Scientist: The target is the DNA-binding transcriptional regulator ModE from Euryarchaeota: MEHLPNFKMWLEDKEKRYILGKGTADLLLKIKELRSISEAANYYSISYAHAWRKIRAIEKSSGQEIISRTRGGKGGGHSELTPFGEKILSEYLRTKEALEKCIKNL

The starting antibody Fv is: VH: QVQLQESGPGLVKPSQTLSLTCSFSGFSLSTPDNGVGWIRQPSGKGLEWLAHIIYNDWEDYNPSLKSRLTISKDTSKNQVSLKITSVTAADTAVYFCARMDLELFAFDSWGQGTLVTVSS VL: DIQMTQSTSSLSASVGDRVTITCRASQSISNELNWYQQKPGKAVKLLIYWGSSLQSGVPSRFSGSGSGTDYTLTISSLQQEDFATYFCQQVYGLPFTFGQGTKLEIK

A model of the two together, with the target as the first chain:
């Protein structure tokens, strides 16, 4: 049976503090798609509190908010990523894509 | 010491908007992990969570009532407000506000409640 | 919505009794469950969070247990001040939902 390589990755800041890994990046992508923390939590079969703790952990380590409410049209506002949230998610995804291409060329 | 107190109109006519205010002390909604929620209890019945708002302006609503509910806060006054539009007799209840601890996801301090009656 | 069922609406007991109140969720809630005490004319009081963690200032005669869908609140030696209505609440998912309540009355 042939073995296939894989990898784990995460983002750190300059002080080596953990910022963003796979589980929370996936959650942020789903929050961005669904514009709802509750619906994103349901998608991954985790509790609302669990989803919120993942978000809070990043805010505590980075000192910056990553999710905010925006004023929407009829029916009120929605969940959106902050500029910082978008930045770290984009950095994670770009790095992940580069690593995936690297593995594919082995 | 955390304290919360509800104020409301007592009596509201059907189809009008019910406005409630929660005044609190002993914590701030500018401090992380603090929130305020609204829970109601119709006479002789159980408790129903309505909505909550937290330190970073995040708000959640009970989906069964979402189109009629608006929660808001005034952090400088230590107040949270709830509006319920188009009320009917089914909205007659005691209304509570409570501090939500986001580390526990529990309502750890409650007001005494205020009765609101919807009647012609 | 996750439904919370307290199958016993009223329970009679005497001071000194051991009392158990049960709560069942319509799905697994991974111990994301709170217990509250309600007395007439008093603010509702949080007793237990996360299924079994005792809130600060709550007497140690109160305990919570359970997992998955089935949870219990136990009062090991009932005191006069414990006659009240008890509610469970799940916080696994929105909307947060409560059980119907169990009223604990003097026998």
């Amino acid at each position: 049976m042939e073995h296939l390589p894989n990898f784990k990755m995460w983002l750190e800041d300059k002080e080596k503090r953990y910022i963003l890994g796979k589980g929370t990046a996936d959650l942020l992508l789903k929050i961005k798609e669904l514009r709802s923390i509750s619906e994103a939590a349901n998608y991954y079969s985790i509790s609302y509190a669990h989803a919120w703790r993942k978000i809070r952990a990043i805010e505590k380590s980075s000192g910056q908010e990553i999710i905010s409410r925006t004023r929407g049209g009829k029916g009120g506002g929605h969940s959106e990523l902050t500029p910082f949230g978008e930045k770290i998610l984009s950095e994670y995804l770009r790095t992940k894509e580069a690593l995936e291409k690297c593995i594919k060329n082995l | 010491q955390v304290q919360l107190q509800e104020s409301g109109p007592g009596l509201v006519k059907p189809s009008q908007t019910l406005s409630l205010t929660c005044s609190f002390s002993g914590f701030s909604l500018s401090t992380p992990d603090n929130g305020v929620g609204w829970i109601r209890q119709p006479s002789g019945k159980g408790l129903e969570w309505l909505a909550h708002i937290i330190y970073n302006d995040w708000e959640d609503y009970n989906p069964s009532l979402k189109s009629r509910l608006t929660i808001s806060k005034d952090t400088s006054k230590n107040q949270v407000s709830l509006k319920i539009t188009s009320v009917t007799a089914a909205d007659t209840a005691v209304y509570f506000c409570a501090r939500m601890d986001l580390e526990l996801f529990a309502f750890d301090s409650w007001g005494q409640g205020t009765l609101v009656t919807v009647s012609s | 919505d996750i439904q919370m069922t307290q199958s016993t609406s009223s329970l009679s007991a005497s001071v000194g009794d051991r009392v158990t109140i049960t709560c069942r969720a319509s799905q697994s809630i991974s111990n994301e469950l709170n217990w509250y005490q309600q007395k007439p004319g008093k603010a509702v009081k949080l007793l237990i969070y996360w299924g079994s963690s005792l809130q600060s200032g709550v007497p140690s005669r109160f305990s919570g247990s359970g997992s998955g869908t089935d949870y219990t609140l136990t009062i090991s030696s009932l005191q006069q001040e414990d006659f009240a209505t008890y509610f469970c609440q799940q916080v696994y998912g929105l909307p947060f939902t409560f059980g119907q309540g169990t009223k604990l009355e003097i026998k």

Colleague: Every structure and outcome here reflects how a computational model sees the interface, and none is a measurement.

Scientist: Numbering each chain sequentially, the first trial combines heavy Asp60→Phe and light Glu32→Leu. What happens?

Colleague: It scores far below the start, which remains the incumbent. Heavy Asp60 originally hydrogen-bonds to target Tyr48, while light Glu32 hydrogen-bonds to target Ser47 and forms a salt bridge with target Arg53. Hydrophobic side chains cannot make those bonds, which may explain the loss, though the variant has no reliable pose to inspect.

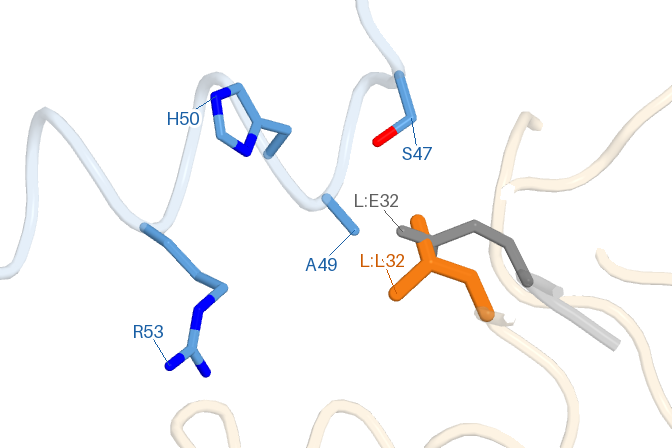
Light Glu32→Leu is shown with the old side chain gray, the new one orange, and target Ser47, Ala49, His50 and Arg53 blue. Throughout, dashed lines are the polar contacts of just the one model drawn; the text goes by what most predictions agree on, which may be fewer bonds.

Scientist: What about heavy Ile54→Asp with light Tyr92→His?

Colleague: That is a large predicted loss, so neither is kept. In the incumbent, heavy Ile54 rests against target Trp52, and light Tyr92 lies along target Ile46 and Ser47. The new contacts are uncertain, but a charge beside the tryptophan or a smaller ring at light 92 could each weaken the packing.

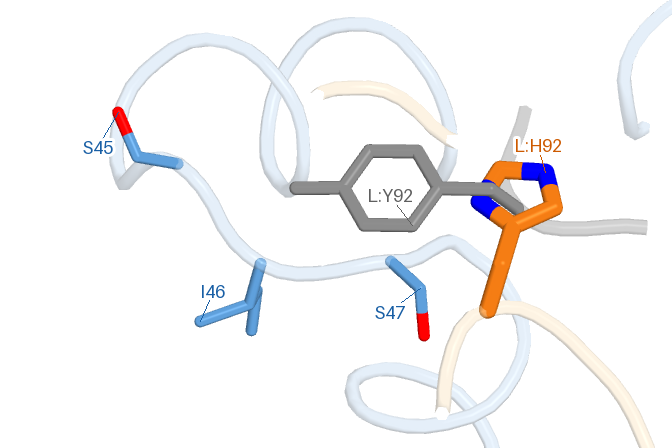
Light Tyr92→His appears with target Ser45, Ile46 and Ser47.

Scientist: And heavy Asp33→Gly with heavy Glu103→Asp?

Colleague: This pair comes out ahead in the prediction and becomes the incumbent. Heavy 33, in CDR-H1, gives up its salt bridge to target Arg56. In CDR-H3, heavy Asp103 now pairs with both target Arg56 and Lys60, where the glutamate paired only with Lys60. Heavy His52 also gains a hydrogen bond to target Tyr48 as heavy Trp58 loses its own. One acid may suffice for this basic patch, but neither mutation can be credited alone.

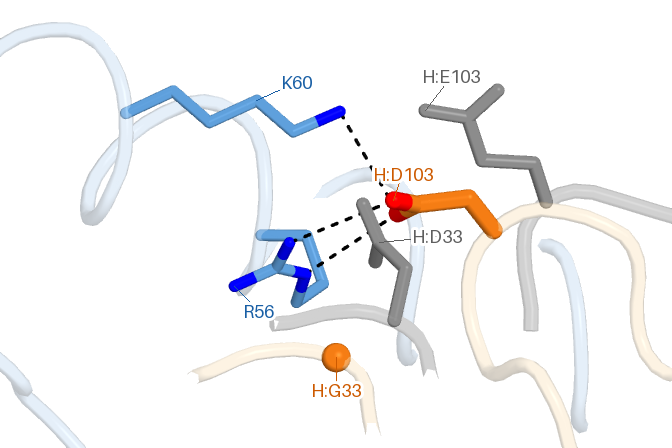
Heavy Glu103→Asp and Asp33→Gly are drawn with target Arg56 and Lys60.

Scientist: From there, how do heavy Asp60→Trp and Asp103→Gln fare?

Colleague: They are predicted to destabilize the complex greatly and are dropped. No dependable pose emerges. Glutamine lacks the charge that pairs with target Arg56 and Lys60, and tryptophan may be too bulky where heavy Asp60 hydrogen-bonds to target Tyr48.

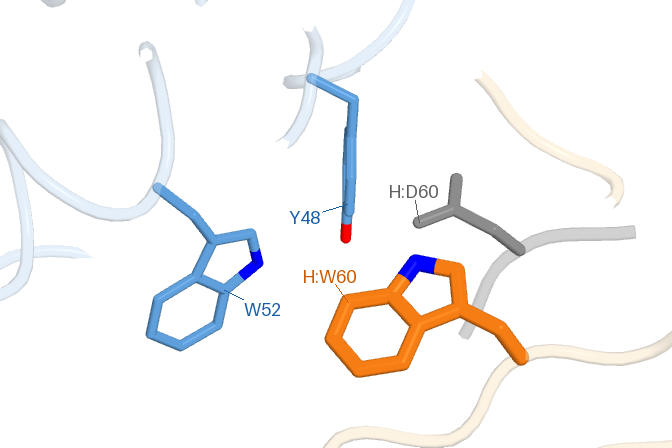
Heavy Asp60→Trp is shown with target Tyr48 and Trp52.

Scientist: What comes of heavy Asn56→Ser with light Gly93→Met?

Colleague: Predicted affinity is much lower, so the incumbent stays. Heavy Asn56 ties CDR-H2 to a target loop, touching Ser68 and hydrogen-bonding to the backbone of Ile67 and Arg69. Serine only grazes target Glu65 and Ile67. Light Met93, like the glycine, hardly reaches the target. Losing the hold on that loop is a plausible cause, although heavy His52 also lets go of target Tyr48.

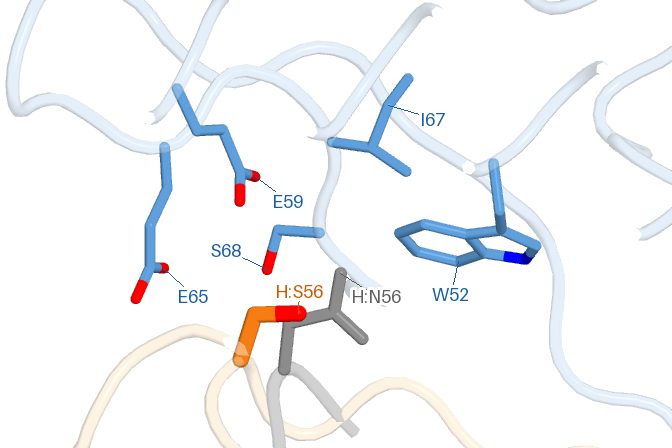
Heavy Asn56→Ser appears with target Trp52, Glu59, Glu65, Ile67 and Ser68.

Scientist: How about heavy Tyr55→Val with light Tyr92→Trp?

Colleague: The variant scores far below the incumbent and is set aside. Heavy Tyr55 lies against target Arg56, Glu59 and Glu65 and hydrogen-bonds to that Glu59, a span valine probably cannot cover. Tryptophan might also disturb the backbone hydrogen bond between light 92 and target Tyr48. Without a trustworthy pose, both ideas remain inferences.

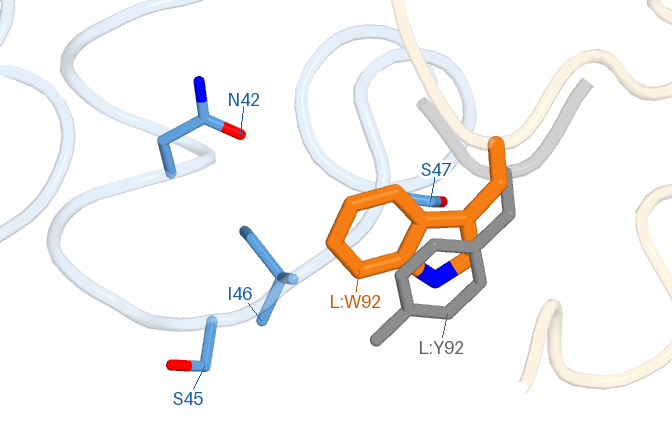
Light Tyr92→Trp is drawn with target Asn42, Ser45, Ile46 and Ser47.

Scientist: The next trial pairs heavy Pro32→Gln with heavy Asp57→Gln. Where does it land?

Colleague: It scores about level with the incumbent, which is retained. Heavy Pro32 only brushes target Arg56, whereas glutamine settles against target Glu65. Heavy 57 stays at the fringe near target Arg69. Both positions seem peripheral, and the added contact brings no evident benefit.

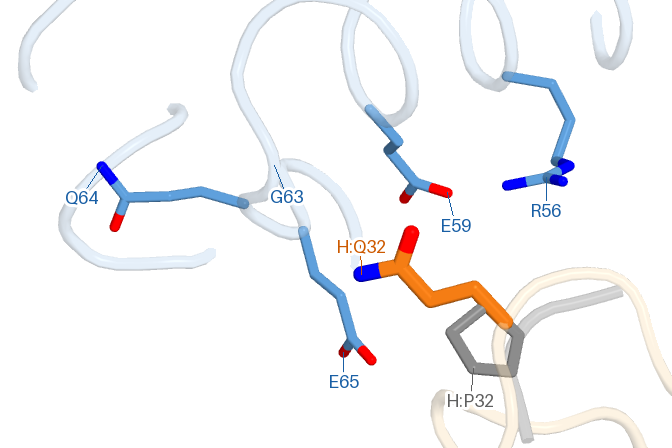
Heavy Pro32→Gln is shown with target Arg56, Glu59, Gly63, Gln64 and Glu65.

Scientist: What if heavy Asp57→Gln comes with heavy Phe105→Tyr?

Colleague: That comes out behind in the prediction and is not kept. Heavy 57 goes from marginal contact to none that persists, while either ring at heavy 105 sits against target Tyr48, Ala49 and Trp52. Heavy Trp58 replaces heavy His52 in hydrogen-bonding to target Tyr48. Since the previous trial tolerates heavy Gln57, I suspect the added hydroxyl, though the ring's own contacts don't explain the loss.

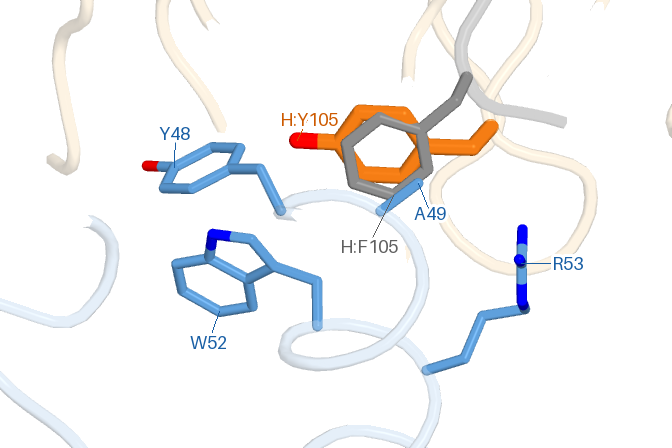
Heavy Phe105→Tyr appears with target Tyr48, Ala49, Trp52 and Arg53.

Scientist: And heavy Ile54→Phe with heavy Asp103→Glu?

Colleague: They are predicted to stabilize the complex, and both enter the incumbent. The partners are unchanged: heavy 54 meets target Trp52, and heavy 103 bridges target Arg56 and Lys60. Phenylalanine may cover the tryptophan more fully, or glutamate may reach the charges more comfortably, but the contacts don't settle it.

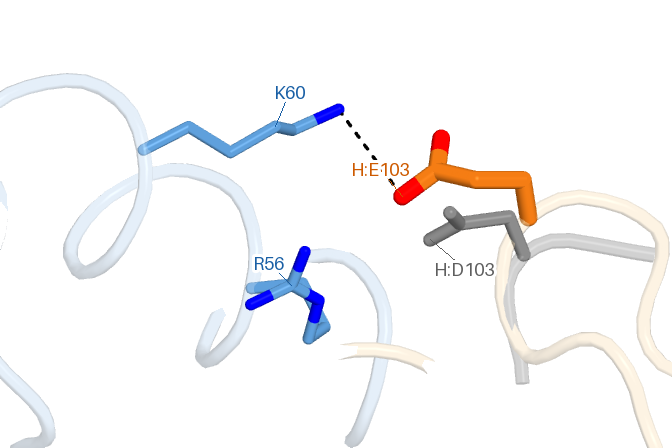
Heavy Asp103→Glu is drawn with target Arg56 and Lys60.

Scientist: What do heavy Tyr55→His and Trp58→Tyr do?

Colleague: They give a predicted loss, so the incumbent holds. Histidine loses the hydrogen bond to target Glu59 and scarcely meets the surface the tyrosine covers. Heavy Tyr58 keeps target Ile37, Trp52 and Ile67 and adds a hydrogen bond to target Ser79, but gives up target Ser36, Ser68, Arg69 and Glu80. The smaller rings probably fill this region less well.

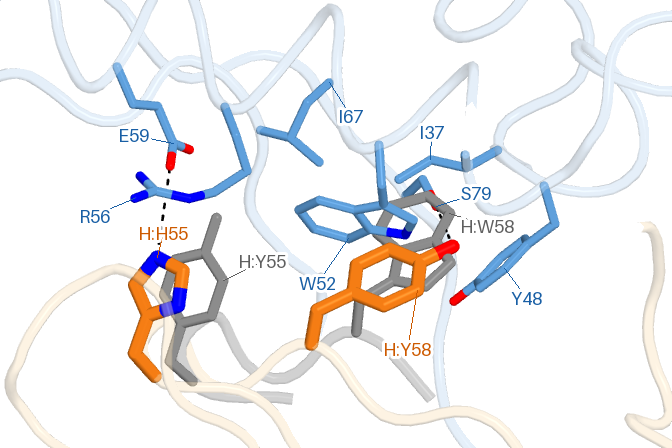
Heavy Trp58→Tyr and Tyr55→His are shown with target Ile37, Tyr48, Trp52, Arg56, Glu59, Ile67 and Ser79.

Scientist: How does heavy Asn56→Leu with light Gly93→Ile compare?

Colleague: Its predicted affinity is lower, and neither mutation carries forward. Leucine retains the backbone bond to target Arg69 and touches target Trp52 and Glu65, but cannot make asparagine's side-chain bond to the backbone of target Ile67. Light Ile93 adds only glancing contact. Serine at heavy 56 also loses that bond, suggesting it matters, although both trials replace light Gly93 too.

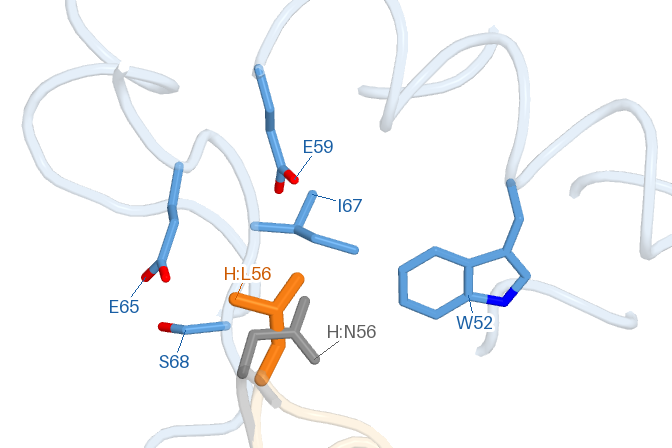
Heavy Asn56→Leu appears with target Trp52, Glu59, Glu65, Ile67 and Ser68.

Scientist: What about heavy Phe54→Leu with heavy Asp60→Glu?

Colleague: Predicted affinity is essentially unchanged, and the incumbent stays. Leucine still leans on target Trp52, and glutamate preserves the hydrogen bond and packing with target Tyr48. These positions appear to accept a change of size when the chemistry is conserved.

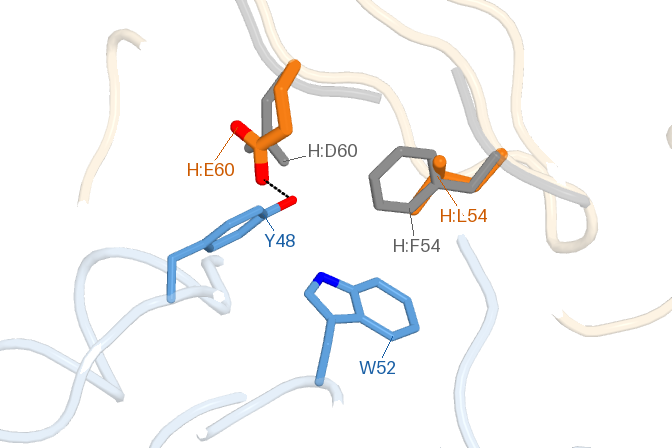
Heavy Asp60→Glu and Phe54→Leu are drawn with target Tyr48 and Trp52.

Scientist: And heavy Pro32→Tyr with light Glu32→Asn?

Colleague: That scores below the incumbent and is dropped. Heavy Tyr32 makes fuller contact with target Glu65 than proline does. Light Asn32 keeps the hydrogen bond to target Ser47 but loses the packing there and the salt bridge to target Arg53. The missing charge may outweigh anything the tyrosine adds.

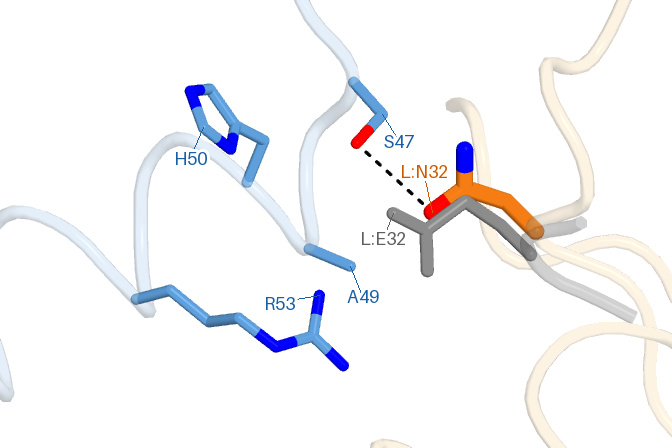
Light Glu32→Asn is shown with target Ser47, Ala49, His50 and Arg53.

Scientist: What happens with heavy Tyr55→Leu and light Glu32→Arg?

Colleague: The pair comes out far behind in the prediction, leaving the incumbent in place. The variant cannot be positioned with confidence. Arginine would put a positive charge near target Arg53, likely turning attraction into repulsion, and leucine has no hydroxyl to offer target Glu59.

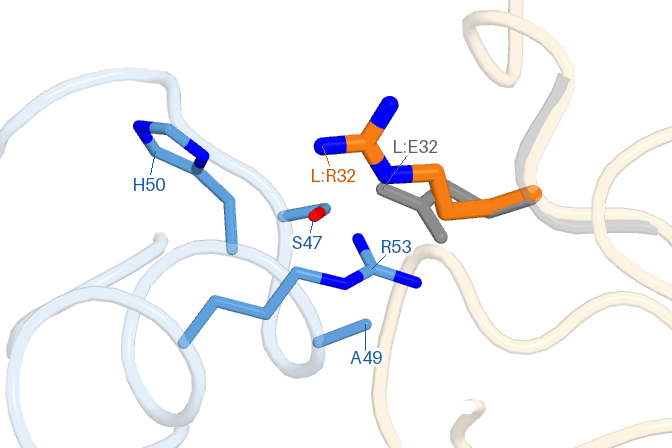
Light Glu32→Arg is laid onto the earlier design's pose, with target Ser47, Ala49, His50 and Arg53.

Scientist: How do heavy Tyr55→Val and Glu103→Val fare together?

Colleague: They bring a large predicted loss and are discarded. Heavy Val55 holds none of the tyrosine's contacts. Heavy Val103 makes a backbone hydrogen bond to target Arg53, but the salt bridges to target Arg56 and Lys60 are gone. Heavy Asn56 also loses its bond to target Ile67. Short nonpolar side chains seem poorly matched to this charged stretch of helix.

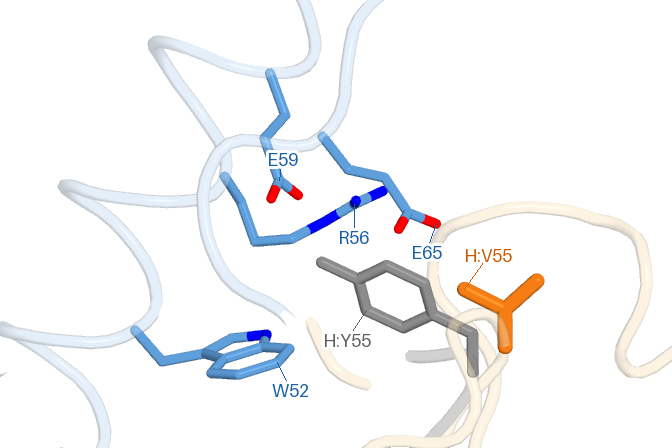
Heavy Tyr55→Val appears with target Trp52, Arg56, Glu59 and Glu65.

Scientist: And heavy Tyr55→Arg with heavy Phe105→Tyr?

Colleague: Predicted affinity is far lower, so neither is adopted. No convincing pose results. Arginine might suit target Glu59 and Glu65, but it sacrifices the ring lying against target Trp52 and Arg56, and could repel the latter. Heavy Tyr105 also features in an earlier loss, so either mutation may contribute.

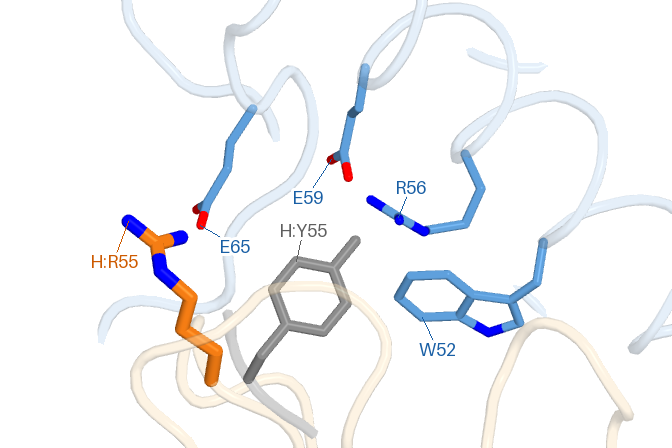
Heavy Tyr55→Arg is laid onto the earlier design's pose, with target Trp52, Arg56, Glu59 and Glu65.

Scientist: Which design is best overall?

Colleague: It is the one from the ninth trial, carrying heavy Asp33→Gly and Ile54→Phe, with heavy 103 back at its original glutamate. It scores far above the start, and its interface is confidently predicted. Its sequence is: VH: QVQLQESGPGLVKPSQTLSLTCSFSGFSLSTPGNGVGWIRQPSGKGLEWLAHIFYNDWEDYNPSLKSRLTISKDTSKNQVSLKITSVTAADTAVYFCARMDLELFAFDSWGQGTLVTVSS VL: DIQMTQSTSSLSASVGDRVTITCRASQSISNELNWYQQKPGKAVKLLIYWGSSLQSGVPSRFSGSGSGTDYTLTISSLQQEDFATYFCQQVYGLPFTFGQGTKLEIK

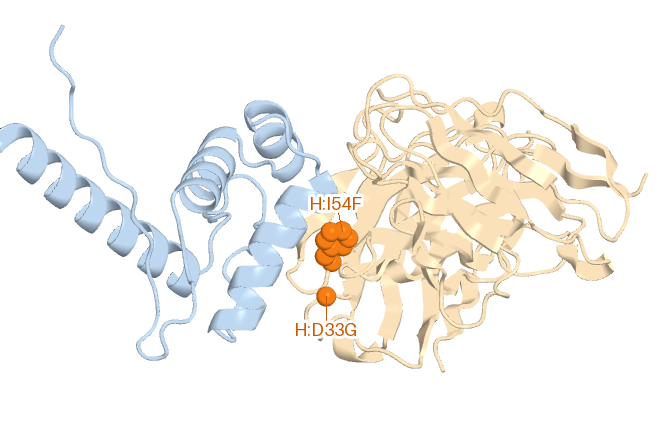
The final complex shows the target in pale blue and the binder in pale orange, with side chains that differ from the start as orange spheres.

Scientist: So what does this target want from a binder?

Colleague: The predictions favor hydrophobic and aromatic packing around target Tyr48 and Trp52. That means phenylalanine or leucine at heavy 54, tryptophan at heavy 58 and phenylalanine at heavy 105, with light Tyr92, Leu94 and Phe96 gathered around target Ser47 and Tyr48.

They also favor specific polar partners: heavy Tyr55 for target Glu59, heavy Asn56 for the backbone of target Ile67, and either acid at heavy 60 for target Tyr48. The target's basic residues are best met by an acid at heavy 103 for Arg56 and Lys60, and glutamate at light 32 for Arg53. Heavy 33 can then be glycine, and heavy 32 and 57 appear to contribute little.

Because the mutations come in pairs, individual preferences are inferred. Still, the predictions argue against replacing heavy Tyr55 or Asn56, shrinking heavy Trp58, putting an acid at heavy 54, adding a hydroxyl at heavy 105, or removing the negative charge at heavy 60, heavy 103 or light 32.